Nanobody variants against an L,D-transpeptidase

The target is an L,D-transpeptidase from Gammaproteobacteria: MNSIHKIFLSSIILILSSCASNGSFFTSGDPDGDGITKGHGYYVKQRTATGNKVFIFDPRHRSWAAYNENGRLVNTGKGSGGKNWCADIGRSCKTKEGTYQVVREGSAECKSGKYPIKTNGGAPMPYCMHFGHEGYAIHASKDVPDDRNASHGCVRVTLKSAKWLNHDFIDVGTTVIIHPYE

The starting nanobody, numbered sequentially along its chain: QVQLQQSGGGLVQAGGSLRLSCAASGRTFGSARTGWFRQAPGKEREFVGGITLLKRKTTYADSVRGRFTISRDDAKATVYLQMNSLKPEDTAVYYCATLVLIRYGGQPIVEYIWGQGTQVTVSS

Predicted complex (target, then binder):
């Protein structure tokens, strides 16, 4: 009885250390918050390593995840993709599901070449990271609602997330995966 | 178009060192990133480490961290893999690969270009 009791106390202590969840999962790469919100527990910790970085956006969860070249999850955060319906153009603005690559990055001064439509572009897209061939980008926005997809197709992230993604994580050739809306 | 020529490799005793080279020719060397991969007999190809052009960051697989170092010489268009403290389990064919940005019909496409492979054998 005494040996089992002592072993049980030791196991509890080890479990508490592991349960701290203060590993690199959230602390090293959570630019938007305290590391216990969007993306926490939603994304697998390990994917098959491909030797390429992967950025995932999930429009159902309205979050993103970053995986390094070893397939290890290194950061998550909130994001907002394209609306189900864009009244101003009379159609869906859903960010098309699929697999893409980053083809270009911009600075803090990055601007849309298309929006607003009335001025044929000029809308700020700070720290833009263009992916695919359809005019999509990941970029900073002051409007990243937790509860909806709000853009014309781009993936909006917070300024803190965009800086980290642009400066520290994303390179040309990074894989971008857009999950389905359903 | 980019071509990669690998050199280095061979037979070495456990605890020894080797340096592999990956020299690029063509107009687009270093446009994105270069990675090192290895494939042991009967196993899947695995990531060893990589280096980016823009941010000059290196990343290593856990199995080689602290033993292997990647560097680049932009003047020679060459990426190096310095392998120290070699172990028998490091025996494999080593490949370098470079991501390049190319234009096809005016649209950018990202593509991996692979080297020919270099055998590394570590005896116990």
């Amino acid at each position: 009885m005494n040996s089992i009791h002592k072993i049980f106390l030791s196991s509890i202590i080890l479990i508490l250390s592991s349960c701290a969840s203060n590993g690199s999962f959230f602390t090293s790469g959570d630019p938007d918050g305290d590391g216990i919100t969007k993306g926490h527990g939603y994304y697998v910790k390990q994917r098959t390593a491909t030797g390429n970085k992967v950025f995932i956006f999930d429009p159902r969860h309205r979050s993103w995840a970053a995986y390094n070249e070893n397939g290890r999850l290194v950061n998550t955060g909130k994001g907002s993709g394209g609306k189900n319906w864009c009244a101003d153009i009379g159609r869906s603005c859903k960010t098309k599901e699929g697999t893409y690559q980053v083809v270009r990055e911009g600075s803090a001064e990055c601007k849309s070449g298309k929006y607003p439509i009335k001025t044929n572009g000029g809308a700020p897209m700070p720290y833009c990271m263009h992916f695919g061939h359809e005019g999509y980008a990941i970029h900073a926005s002051k409007d990243v609602p937790d509860d909806r997809n709000a853009s014309h197709g781009c993936v909006r992230v917070t300024l803190k997330s965009a800086k980290w993604l642009n400066h520290d994580f994303i390179d040309v050739g990074t894989t971008v995966i857009i999950h389905p809306y359903e | 178009q980019v071509q990669l020529q690998q050199s280095g490799g061979g037979l070495v005793q456990a605890g020894g060192s080797l340096r592999l080279s990956c020299a690029a020719s063509g107009r687009t060397f270093g446009s994105a990133r270069t990675g090192w991969f290895r494939q042991a007999p009967g196993k899947e190809r695995e990531f060893v480490g990589g280096i980016t052009l823009l941010k000059r960051k290196t990343t290593y697989a856990d199995s080689v961290r602290g033993r292997f170092t990647i560097s680049r010489d932009d003047a020679k268009a060459t990426v190096y893999l310095q392998m120290n403290s070699l172990k028998p389990e490091d025996t494999a064919v080593y490949y370098c690969a470079t991501l390049v940005l190319i234009r096809y019909g005016g649209q950018p496409i990202v593509e991996y270009i692979w080297g020919q492979g270099t055998q590394v054998t570590v005896s116990s």

All structures and binding changes here are computed, reflecting how favorably a prediction rates each interface, and none is measured.

The short version for K55R, in CDR2: likely worse binding. The lysine forms salt bridges with target E105 and D171, hydrogen-bonds to the backbone of N166 and I170, and rests against H167. Arginine keeps the charge but yields no reliable docking, perhaps because its broad, flat tip fits this polar site less well.

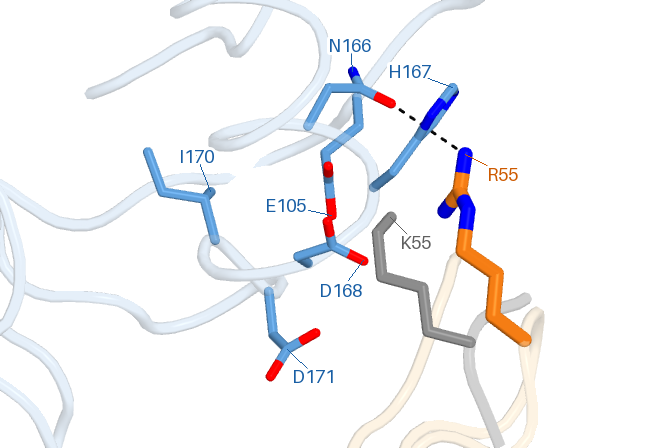
Binder K55R near target E105, N166, I170 and D171, with the old side chain gray, the new one orange and target residues blue. Throughout, dashed lines are the polar contacts of just the one model drawn; the text follows the consensus of the predictions, so the two can differ.

The modeled complex suggests that A32L, in CDR1, tightens binding. Both side chains lie against target V172, and leucine plausibly covers that nonpolar surface better. The nanobody shifts, and its K55 gives up E105, N166 and H167, so those contacts appear dispensable. This candidate becomes the parent.

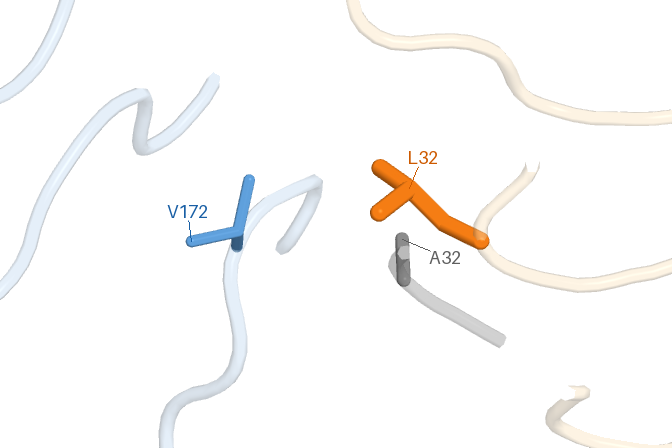
Binder A32L beside target V172.

Under R33N with L99N, the interface is predicted to weaken. In the parent, CDR1's R33 hydrogen-bonds to target N52, and CDR3's L99 sits against G173. With two short amides, the placement becomes uncertain. Lost reach or lost hydrophobic surface could each be responsible, and neither mutation is kept.

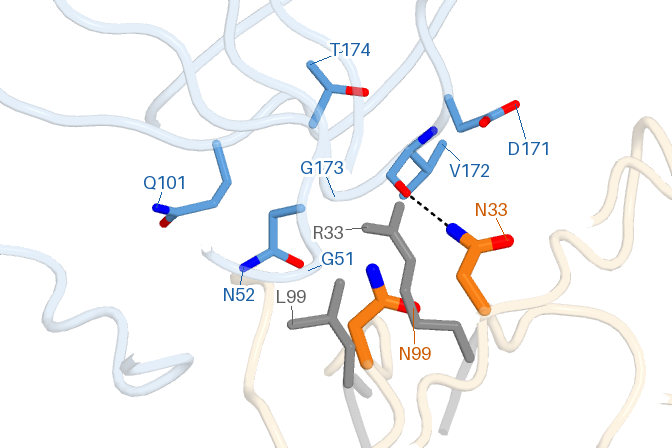
Binder R33N and L99N near target N52, V172 and G173.

Summary for K57H with T59E, both in CDR2: a neutral change in predicted binding. Histidine removes a positive charge near target K53 and hydrogen-bonds to E69. Glutamate keeps threonine's contact with E69 and adds N70, but brings two acids together. The effects may cancel, and the parent stays.

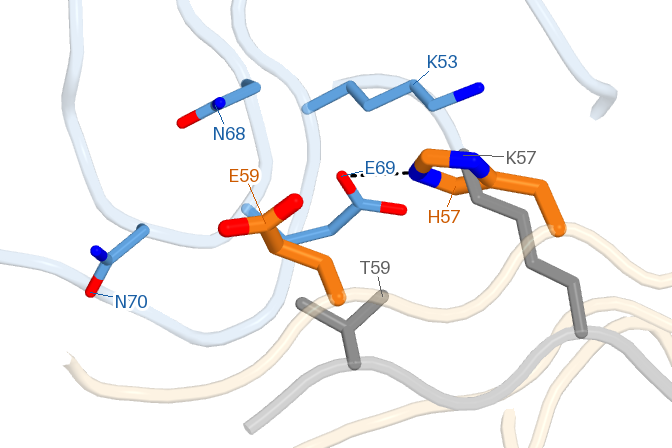
Binder K57H and T59E near target K53, E69 and N70.

R33H, in short, likely binds much worse. The hydrogen-bonding arginine that reaches target N52 gives way to a shorter, mostly uncharged ring, and no dependable complex emerges. With L99 intact this time, the loss points to binder position 33 itself.

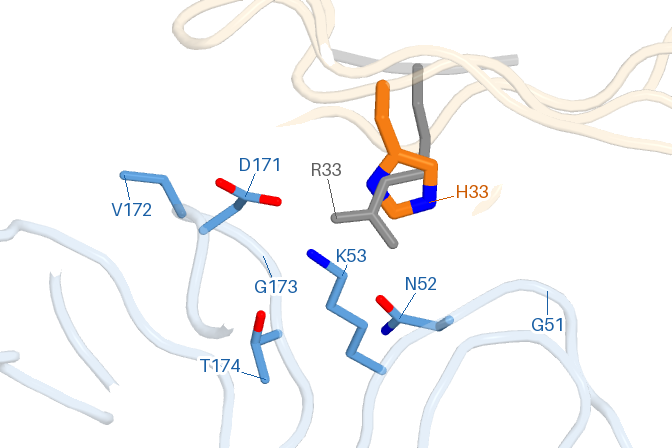
Binder R33H near target N52, K53 and D171.

Modeling suggests that T52N, in CDR2, improves binding over the parent. Threonine has no consistent partner here, while asparagine just grazes target D171, and binder R33 gains a hydrogen bond to the backbone of G173. The direct contact is slight, so part of the benefit may be indirect. T52N is carried forward.

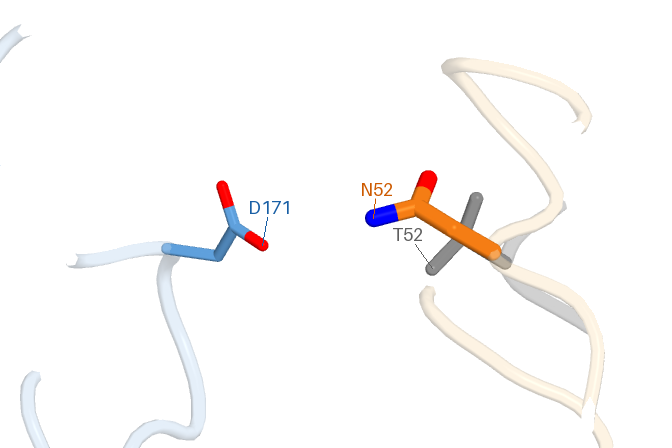
Binder T52N beside target D171.

With Q107P, in CDR3, the interface is expected to become weaker. Proline leans on target H133, which glutamine only brushes, but binder R33 loses its bond to G173. A second proline next to P108 may constrain the loop unfavorably despite the closer contact. The parent keeps Q107.

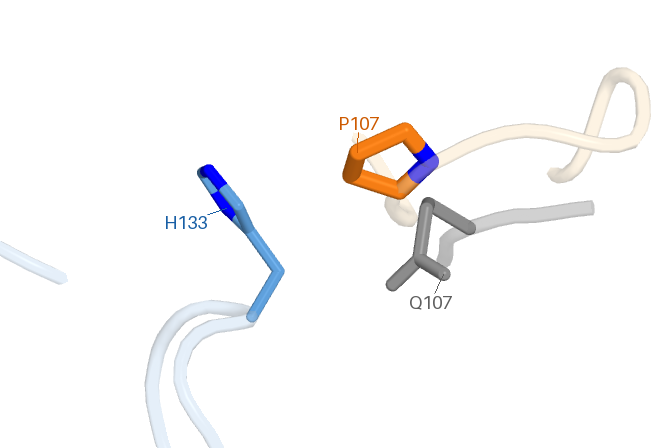
Binder Q107P beside target H133.

For P108L with Y112Q, both in CDR3, the prediction is a large improvement. Leucine retains proline's contact with target V103 but not the backbone hydrogen bond to H133. Tyrosine's hydrogen bond to target N52 goes, and glutamine settles against F26 instead. As the nanobody shifts, its R33 leaves G173 and forms a salt bridge with E69, though it also nears the positive K53, and binder D62 parts from target R72. The repositioning may matter more than either side chain, and the two mutations cannot be separated. Both enter the parent.

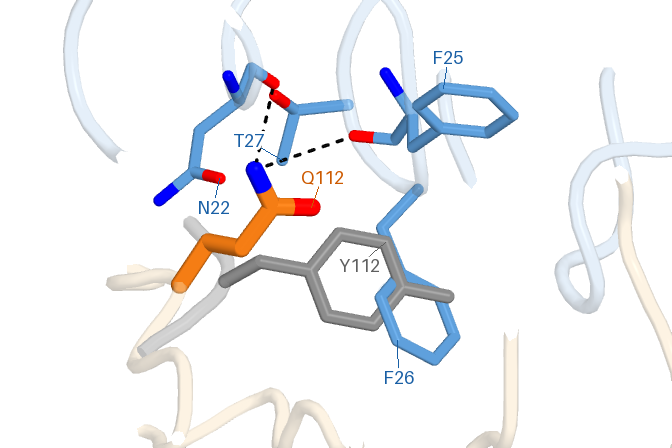
Binder Y112Q near target F25 and F26, with the old binder superposed on the new pose.

The short version for L32F: likely much worse binding. The ring keeps leucine's contact with target V172 and extends to G173, but the nanobody moves. Binder R33 no longer lies along E69 and framework F47 leaves A49, although the D62 salt bridge to target R72 returns. Phenylalanine seems to overfill a spot that leucine suits, and it is dropped.

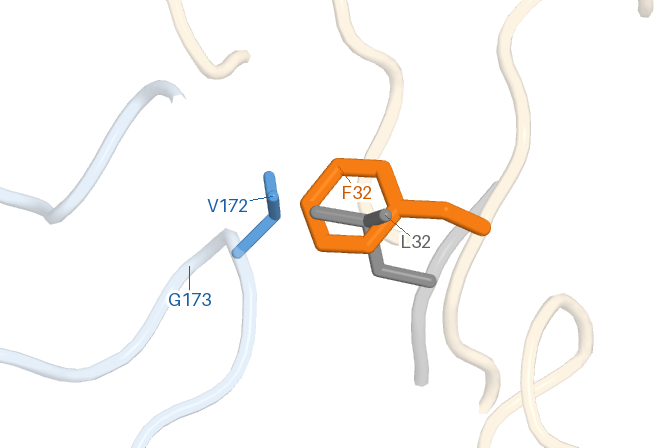
Binder L32F against target V172 and G173.

The modeled complex indicates that R33V loosens binding greatly. By now the parent's arginine hydrogen-bonds to target N52 and forms salt bridges with E69 and D171, while valine merely touches D171. The framework slides too: binder F37 trades target F25 for G51, and F47 trades A49 and T50 for E69 and N70. The arginine, which stays, appears to hold the nanobody in register.

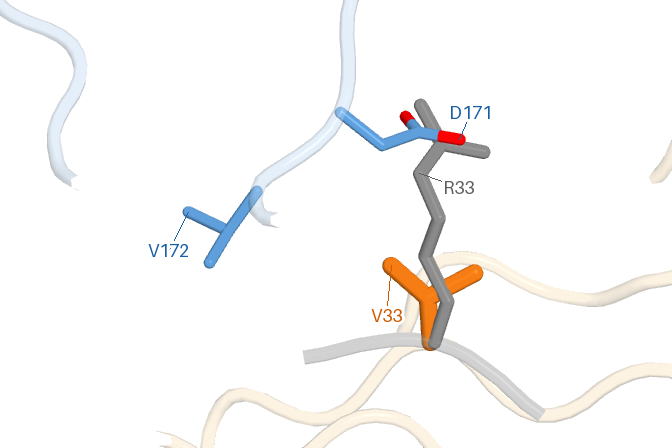
Binder R33V near target D171 and V172, with the old binder superposed on the new pose.

Under T34L with L101M, the predicted interface becomes far weaker. Position 34, in CDR1, has no stable target contact with either residue. In CDR3, L101 nestles against target V103 and V172, which methionine scarcely reaches. Binder R33 loses target N52, and F37 and F47 slide off F25 and A49. Poorer packing or an internal disturbance could be the cause, and both mutations are discarded.

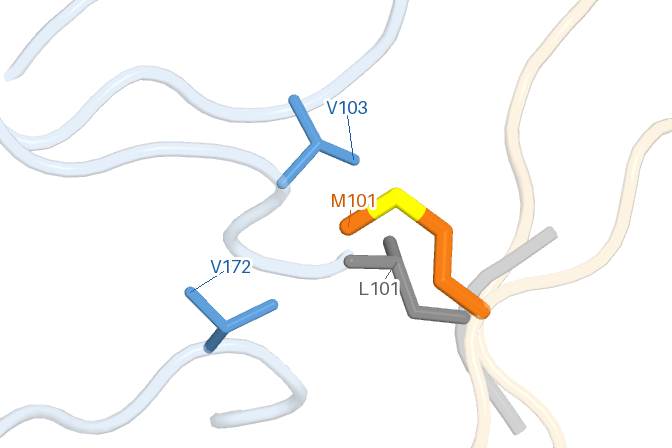
Binder L101M beside target V103 and V172.

Summary for T98I, at the base of CDR3: a large predicted setback. Neither residue engages the target consistently, so direct contacts do not explain it. The same framework slide appears, again breaking the bond from binder R33 to target N52. Threonine may support the loop's shape, and the parent retains it.

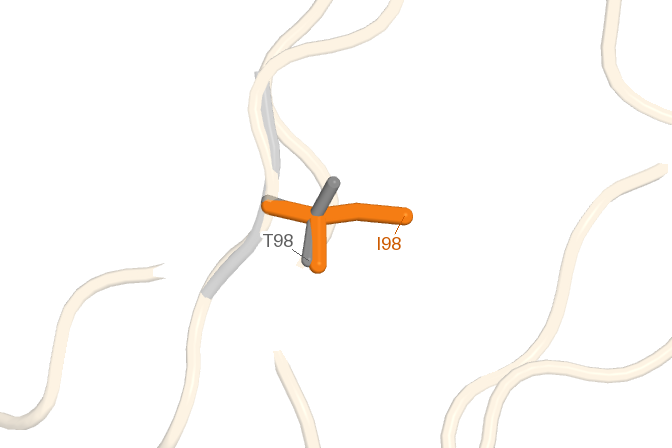
Binder T98I, with the old binder superposed on the new pose and no target residue close enough to show.

G35F with V110Y, in brief, likely binds far worse. G35, in CDR1, lightly touches target F26, and V110, in CDR3, fits against Q101 and G173. With aromatic rings at both sites, the prediction finds no convincing arrangement. Crowding at either is plausible, and the parent is unchanged.

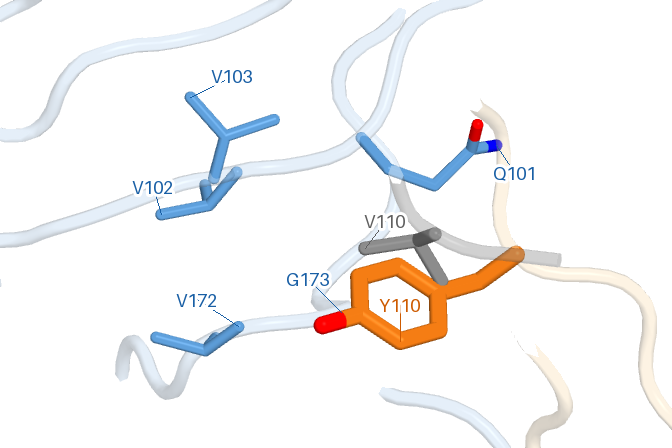
Binder V110Y near target Q101, V103 and G173.

The model suggests that L32M with R33L sharply loosens binding. Methionine does not maintain leucine's hold on target V172. The new L33 touches D171 but cannot replace arginine's salt bridges or hydrogen bond, and the nanobody docks differently. Given the other results at position 33, losing arginine could be enough, so this rejected pair says little about methionine.

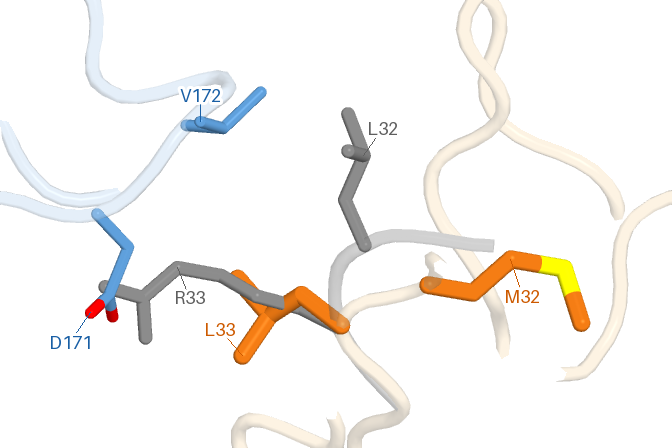
Binder L32M and R33L near target D171 and V172, with the old binder superposed on the new pose.

With R33Y, the interface is expected to be much weaker. Tyrosine is long and can donate a hydrogen bond, but it has no positive charge for target E69 and D171, and no trustworthy complex results. Size and polarity alone seem insufficient, so arginine remains.

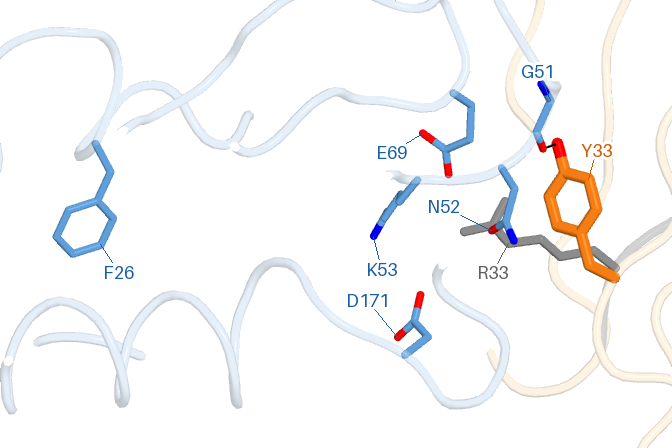
Binder R33Y near target N52, E69 and D171.

For L101F, the computed outcome is a major setback. Leucine lies against target V103 and V172, whereas phenylalanine leaves the binding mode unresolved. Together with the methionine candidate, this hints that the valines favor leucine's branched shape over hydrophobicity alone. L101 is kept.

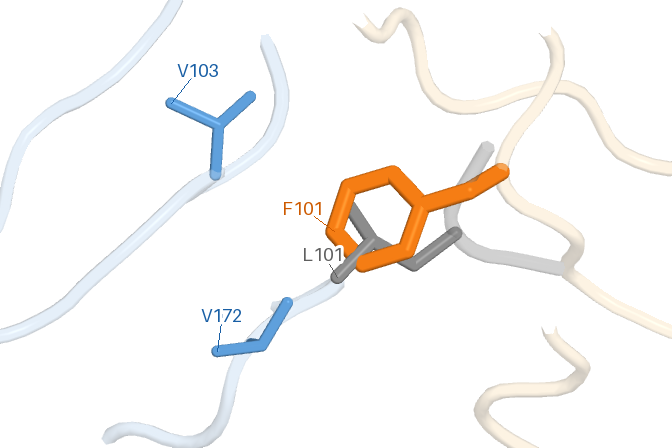
Binder L101F beside target V103 and V172.

The best design carries A32L, T52N, P108L and Y112Q, with a confidently modeled interface and far better predicted binding than the start: QVQLQQSGGGLVQAGGSLRLSCAASGRTFGSLRTGWFRQAPGKEREFVGGINLLKRKTTYADSVRGRFTISRDDAKATVYLQMNSLKPEDTAVYYCATLVLIRYGGQLIVEQIWGQGTQVTVSS

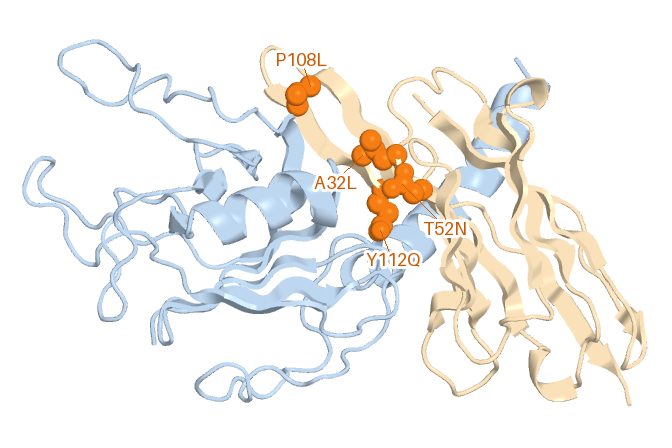
The whole final complex, with the target pale blue, the binder pale orange and side chains that differ from the start as orange spheres.

The predictions favor a long, positively charged side chain at binder position 33, where arginine links target E69, D171 and N52 and every replacement tried fares worse. Target D171 also takes a hydrogen bond from binder N52 and a salt bridge from K55, where lysine is preferred to arginine, at least in the starting design.

The nonpolar patch at target V103 and V172 appears to want medium-sized, branched side chains, supplied by binder L32, L101 and L108, with V110 alongside on target Q101 and G173. In the best model, target F25 and F26 provide another packing surface, met by framework F37, R45 and W114 and by CDR3's A97, L99 and Q112, while binder F47 covers target A49 to G51. L108 and Q112 are supported only as a pair.

The predictions argue against phenylalanine at binder positions 32 and 101, paired aromatics at 35 and 110, proline at 107 and isoleucine at 98. An added contact or a change away from the interface can still be costly, apparently when it moves R33 off its partners or the framework off target F25 and A49.